Researcher: A proline stands out on one helix of this site, on a transcriptional repressor from Actinomycetota. We start from a 71-residue minibinder.

Target: MRTHEQPATDSDLADTLHARGQRATSQRLILYRALRELDRHATADELLRASAERLPNLSLPTVYATLELFEELGLVRRVAVEAGPALWDPRVDPHQHFACRSCGRVIDLDVPARAGTAMAVARAAGHAPDSAQVVVVGLCRDCAHGPADV

Starting binder: GRIEVKERKRDSKGREYDFDFVVYVDDPNAEVSVSIEEADDPDNPYWYVMIKKRVGGVEWTFMFKIKKEPN

Structure prediction before any mutation:
Amino acid sequence: MRTHEQPATDSDLADTLHARGQRATSQRLILYRALRELDRHATADELLRASAERLPNLSLPTVYATLELFEELGLVRRVAVEAGPALWDPRVDPHQHFACRSCGRVIDLDVPARAGTAMAVARAAGHAPDSAQVVVVGLCRDCAHGPADV
Amino acid sequence: GRIEVKERKRDSKGREYDFDFVVYVDDPNAEVSVSIEEADDPDNPYWYVMIKKRVGGVEWTFMFKIKKEPN
Repeated sequence: MRTHEQPATDSDLADTLHARGQRATSQRLILYRALRELDRHATADELLRASAERLPNLSLPTVYATLELFEELGLVRRVAVEAGPALWDPRVDPHQHFACRSCGRVIDLDVPARAGTAMAVARAAGHAPDSAQVVVVGLCRDCAHGPADV
Repeated sequence: GRIEVKERKRDSKGREYDFDFVVYVDDPNAEVSVSIEEADDPDNPYWYVMIKKRVGGVEWTFMFKIKKEPN
């Protein structure tokens, strides 16, 4: 079974960082592990709180800067949501999201939506796109139907 | 509502920067605070603007960055 090339250990992450000219500081190793252990989308603030026992003096700007570095290196994905702060996803394989405009819930879509057309159109227009994301916005099942008819 | 942010800050290398901008707040019940901080790495070339919005018991932190460029 083919898996994506995500670092599995601190040593793997350190090698990835060094290969890209980056220092493998303890903060970076701990933050990446914490994000992977959460195993879901997280805000920078949620990651800071999850890391607080291991890194009690860590600042929110430093967490954000570290997440941006990880994004640049392909280790995490940024999920832009309309109604809240950015979510950071340690899952880098293609997947998409549904955002409920009523309750604010963000739901993983297991059926891939295609972002490749947007990338191709941007390239044809002469741009150099880095990525594309699809977020489907609407009402989630609960908000669309209210209390269920039984 | 609006919040004027007018601050002078010194970075970790002793350089001074002036900030003069406005944050617009649509929700009159929201408590909003703005802070401007550095990351820990002195080679990081950004200021980080943190906007904390609290409505009821829920707090949101929005963050964006401003590249450090002297005038």

Modeller: That is the target's P61, and the binder's A39, Y48, M50 and M63 gather around it. Every structure and outcome here is a computed prediction, with no laboratory measurement behind it.

Researcher: Should I worry that D40H/K65L might wreck binding?

Modeller: Yes, predicted binding is far worse. The binder's loop residue D40 hydrogen-bonds to the target's Q27 and T62, and K65 on strand 5 forms a salt bridge with the target's E68. Both charges go at once, and the variant has no reliable pose, so either loss could be responsible.

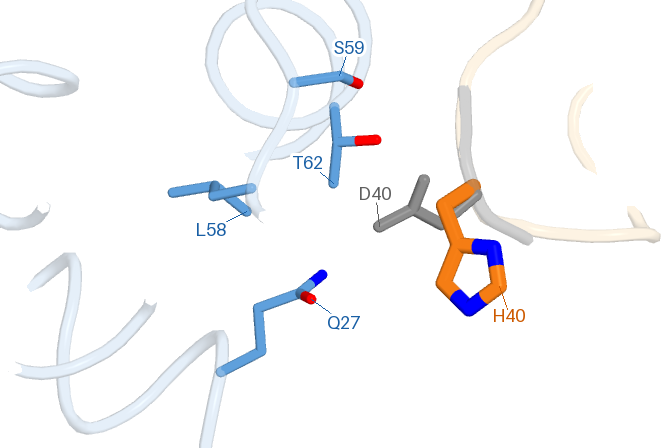
D40H near the target's Q27 and T62, with the old side chain in gray, the new one in orange and target residues in blue. Throughout, dashed lines are the polar contacts of just the one model drawn; a bond that most other predictions lack is treated as absent in the text.

Researcher: Is E37Q/Y48L going to bind worse?

Modeller: Yes, much worse in the prediction, with no convincing placement. The binder's E37, on strand 3, only grazes the target's P61, whereas Y48 on strand 4 lies against the target's P61, Y64 and A65. Leucine probably cannot cover that surface as a broad ring does, though the pairing leaves this unproven.

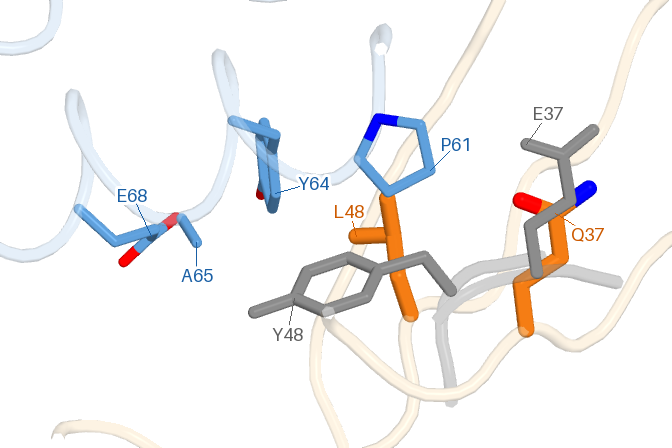
Y48L and E37Q beside the target's P61, Y64 and A65.

Researcher: Is A39F/D40E predicted to be the better binder?

Modeller: No, far worse, and its position is uncertain. The binder's small A39 rests on the target's P61, next to D40 and its hydrogen bonds. Enlarging both may crowd a closely fitted loop.

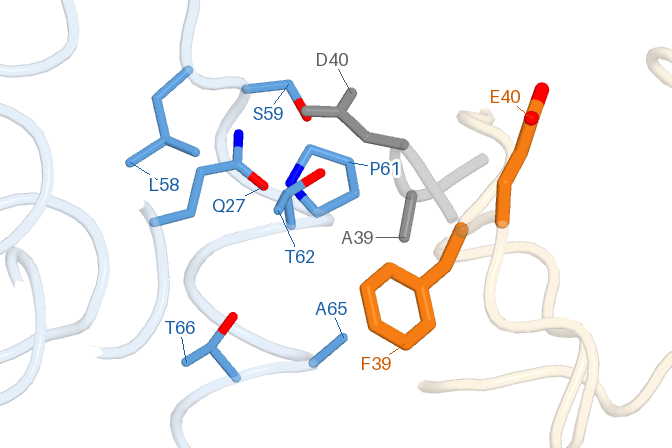
A39F and D40E laid onto the earlier design's pose, near the target's Q27, P61 and T62.

Researcher: Would W60Q/T61I be a stronger or a weaker candidate?

Modeller: Stronger, as modelled, and it becomes the baseline. Both sit on strand 5. The binder's Q60 still touches the target's P85, so tryptophan's bulk seems unnecessary. Its I61 keeps threonine's contact with the target's L60 and also reaches the target's D45, which may improve the fit.

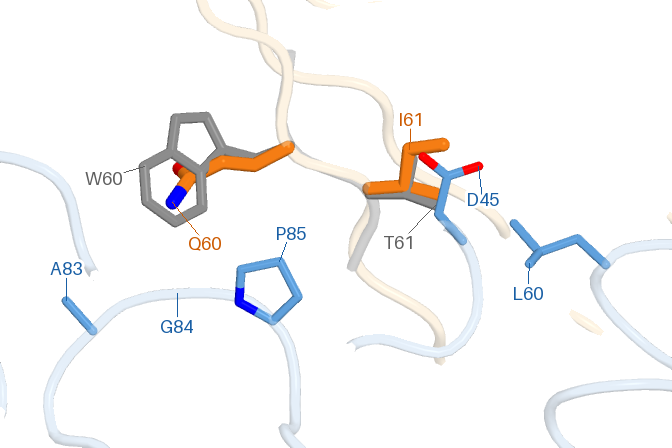
T61I and W60Q near the target's D45, L60 and P85.

Researcher: Could Y48H/F62L ruin binding?

Modeller: Yes, it is expected to be far worse, and no dependable pose emerges. The binder's Y48 covers the target's P61 and Y64, while F62 on strand 5 meets the target's loop at G84 and P85. Flat rings suit proline and glycine surfaces, and shrinking both residues probably weakens two separate patches.

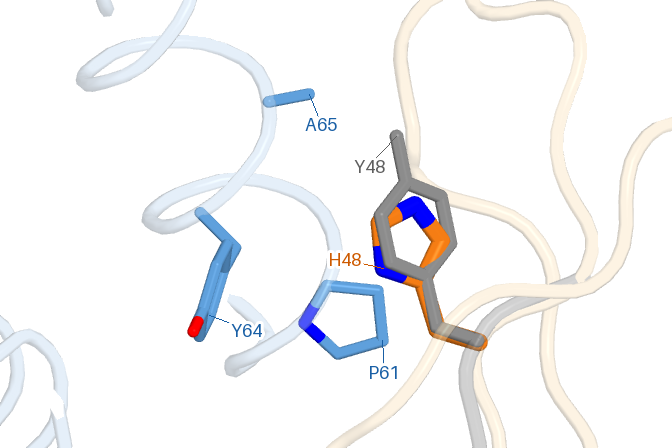
Y48H beside the target's P61, Y64 and A65.

Researcher: Will E37G/M63Y bind worse?

Modeller: Yes, far worse by prediction. On strand 5, the binder's M63 contacts the target's L60 and Y64, while tyrosine contacts the target's Y64 and E68. G37 stays peripheral, but the whole pose shifts. The binder's S35 and E38 pick up contacts as A39 leaves the target's P61 and D40 swaps the target's T62 for T25. That displaced loop may be the cost.

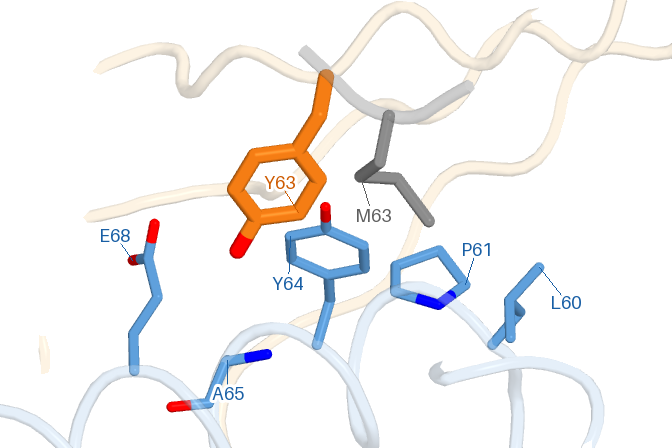
M63Y among the target's L60, Y64 and E68.

Researcher: Does R10K/I61T come out as the better binder?

Modeller: No, it is predicted to be worse. The binder's position 10, on strand 1, has no lasting target contact either way. Threonine at 61 keeps the target's L60 but loses its D45, the more visible explanation.

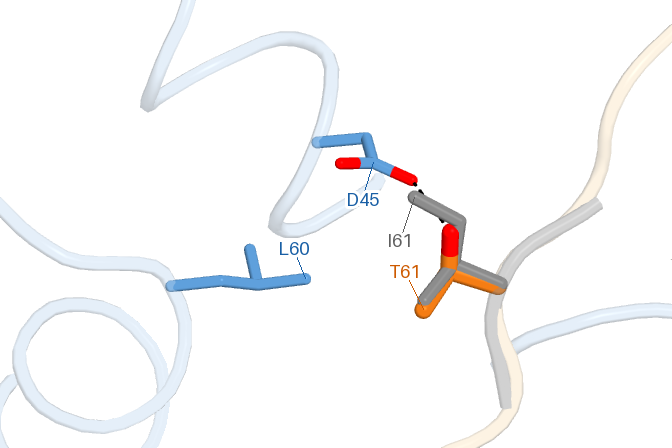
I61T near the target's D45 and L60.

Researcher: Is I61V/F62H a stronger or a weaker candidate?

Modeller: Weaker, the prediction suggests. The binder's shorter V61 touches the target's L60 but misses D45, and polar H62 gives up phenylalanine's hold on the target's G84 and P85. The binder's Q60 also leaves that loop and D40 loses a hydrogen bond, which M63's added contact with the target's P61 apparently cannot offset.

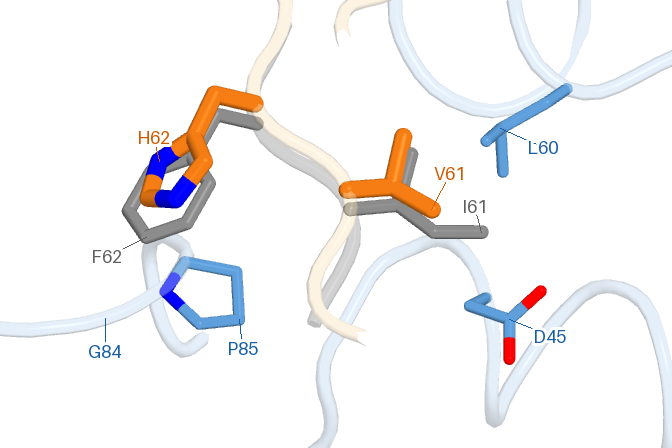
I61V and F62H near the target's D45, L60, G84 and P85.

Researcher: I'm worried Q60A/I61R might damage binding. Should I be?

Modeller: Yes, binding is predicted to worsen. The binder's A60 falls short of the target's P85. R61 gains a salt bridge to the target's D45, but leaves the target's L60 and sits near its like-charged R49. The binder's A39 and M50 also come off the target's P61, so one new charge pair seems poor compensation.

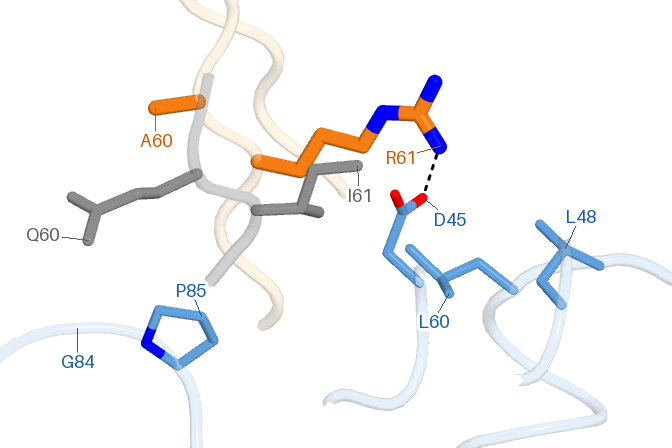
I61R and Q60A near the target's D45, L60 and P85.

Researcher: Is I61T/M63Y going to bind worse?

Modeller: No, it is predicted to bind better and becomes the baseline. The binder's T61 now hydrogen-bonds to the target's D45 while touching its L60. The binder's Y63 trades that leucine for the target's E68, hydrogen-bonding to it and staying against the target's Y64, which the binder's M50 now reaches too. Each mutation fared poorly with another partner, so the benefit seems to depend on the combination.

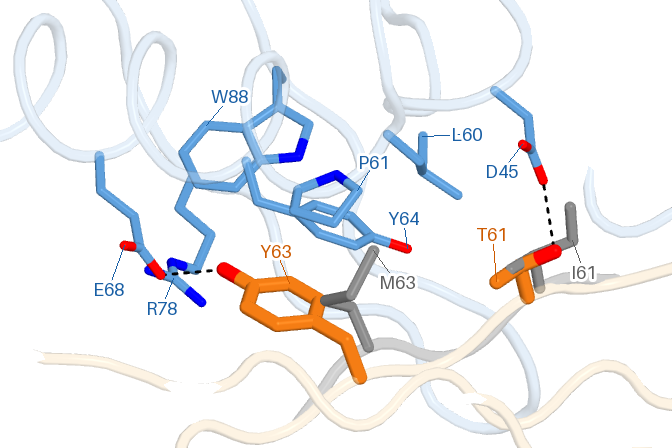
M63Y and I61T with the target's D45, L60, Y64 and E68.

Researcher: Is E38P/T61L predicted to improve on that?

Modeller: No, it comes out far worse. The binder's L61 cannot hydrogen-bond to the target's D45 and only brushes its L60 and Y64. The binder's position 38 hardly touches the target either way, but proline may constrain the loop. Despite new contacts nearby, the binder's D40 loses side-chain contact with the target's T62, and Q60 leaves the target's P85.

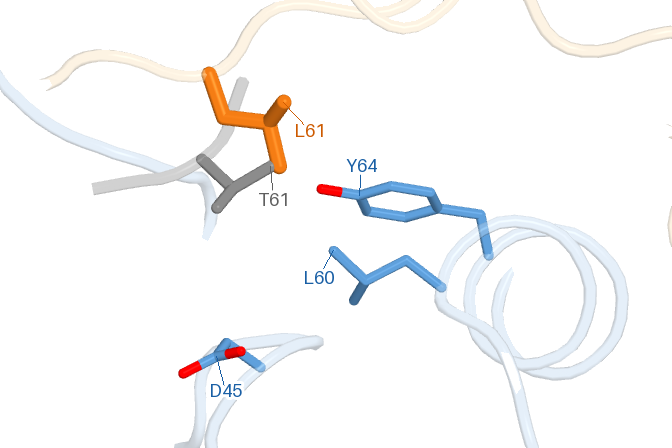
T61L near the target's D45, L60 and Y64.

Researcher: Would E37G/F64A be stronger or weaker?

Modeller: Stronger in the prediction, giving a new baseline. The binder's G37 only skims the target's P61, and its position 64, on strand 5, has no steady contact before or after. The gain looks indirect: the binder's D41 forms salt bridges with the target's R23 and R28, and D43 with R23, although D40's side chain leaves the target's T62. Glycine may let the acidic loop resettle, but alanine's share is unknown.

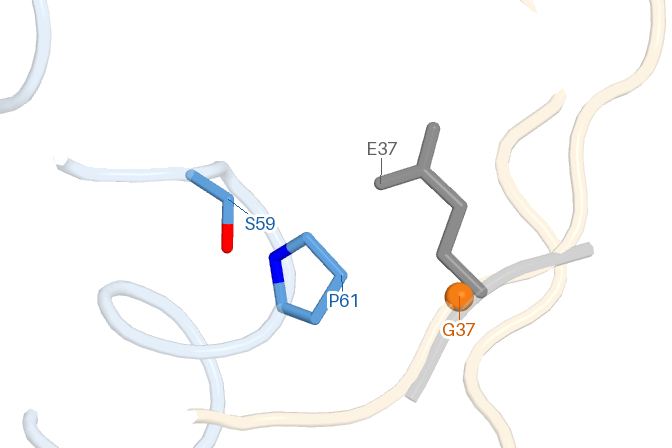
E37G near the target's S59 and P61.

Researcher: Might D43A/Y63T wreck binding?

Modeller: Yes, the forecast is far worse, with no trustworthy pose. Alanine removes the charge that pairs the binder's D43 with the target's R23. Threonine is probably too short to replace the binder's Y63 against the target's Y64 and E68.

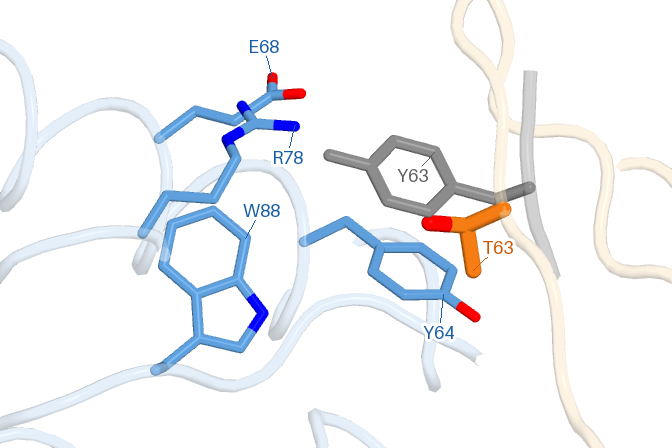
Y63T laid onto the earlier design's pose, near the target's Y64 and E68.

Researcher: Will E38Y/D40T bind worse?

Modeller: Yes, much worse as computed, and it cannot be placed reliably. The binder's E38 is marginal, but D40's backbone hydrogen-bonds to the target's Q27 and T62. A bulky ring and a branched threonine could distort that backbone, and they strip two negative charges from a loop near the target's arginines.

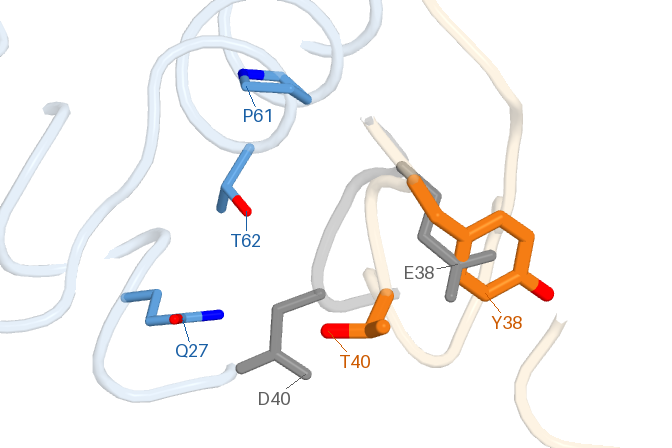
D40T and E38Y laid onto the earlier design's pose, near the target's Q27, P61 and T62.

Researcher: Is D40E/Q60F the better binder?

Modeller: No, it is predicted to be worse. The binder's F60 touches the target's P85 as glutamine does. The longer E40 bonds to the target's Q27 through its side chain instead of its backbone, keeping the backbone bond to the target's T62. The binder's D41 and D43 lose their salt bridges, so preserving the charge may not preserve the loop's geometry.

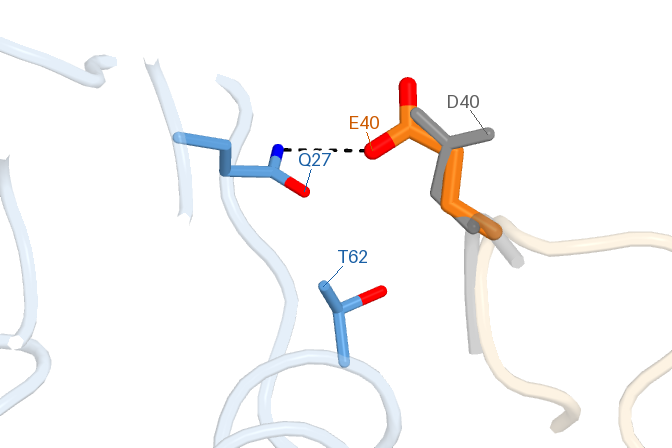
D40E beside the target's Q27 and T62.

Researcher: Is D20R/Y63M stronger or weaker?

Modeller: Weaker, as modelled. The binder's M63 regains the target's L60 and keeps Y64, but has no hydroxyl for the target's E68. The binder's position 20, on strand 2, makes no stable contact, though arginine makes the binder less negative. The binder's D40 recovers side-chain contact with the target's T62, yet D41 and D43 lose their salt bridges.

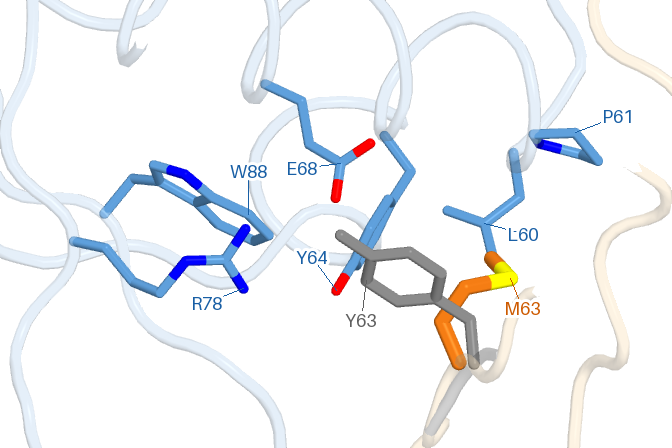
Y63M among the target's L60, Y64 and E68.

Researcher: Should I worry about D43T/N44A?

Modeller: Yes, predicted binding worsens. In the binder's loop, neutral T43 loses the salt bridge to the target's R23, and A44 gives up a faint touch on the target's A65. The binder's D41 also releases R23. Its D40 gains hydrogen bonds to the target's Q27 and T62, but these apparently do not replace the charge pairs.

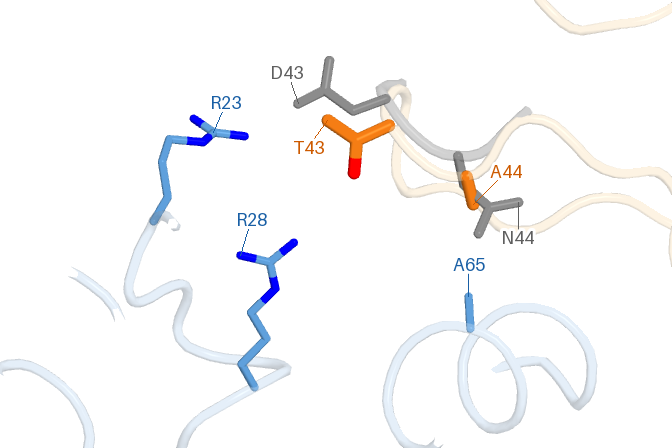
D43T and N44A near the target's R23, R28 and A65.

Researcher: Which design is best overall?

Modeller: The one carrying E37G/W60Q/M63Y/F64A, with position 61 back at threonine. It is predicted to bind far better than the start, with a confidently modelled interface.

Final binder: GRIEVKERKRDSKGREYDFDFVVYVDDPNAEVSVSIGEADDPDNPYWYVMIKKRVGGVEQTFYAKIKKEPN

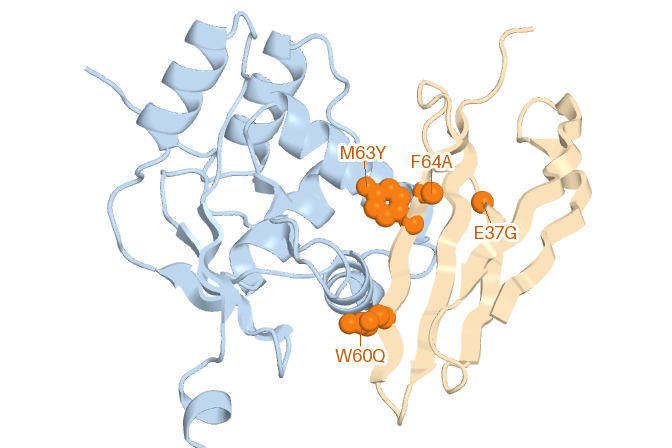
The final complex, with the target in pale blue, the binder in pale orange and side chains that differ from the start as orange spheres.

Researcher: So what does this target want from a binder?

Modeller: The predictions favor covering the target's P61 and Y64 with a small residue at binder position 39, tyrosine at 48 and methionine at 50. The target's E68 suits tyrosine at binder position 63 and lysine at 65. Its G84 and P85 suit phenylalanine at binder position 62, with glutamine sufficient at 60. Threonine or isoleucine can serve at binder position 61, depending on the neighbors.

They also favor an acidic binder loop, with D40's backbone meeting the target's Q27 and T62, and D41 and D43 facing the target's arginines. They argue against crowding, stiffening or neutralizing that loop, and against shrinking the interface rings. Because the mutations come in pairs, these preferences remain inferences.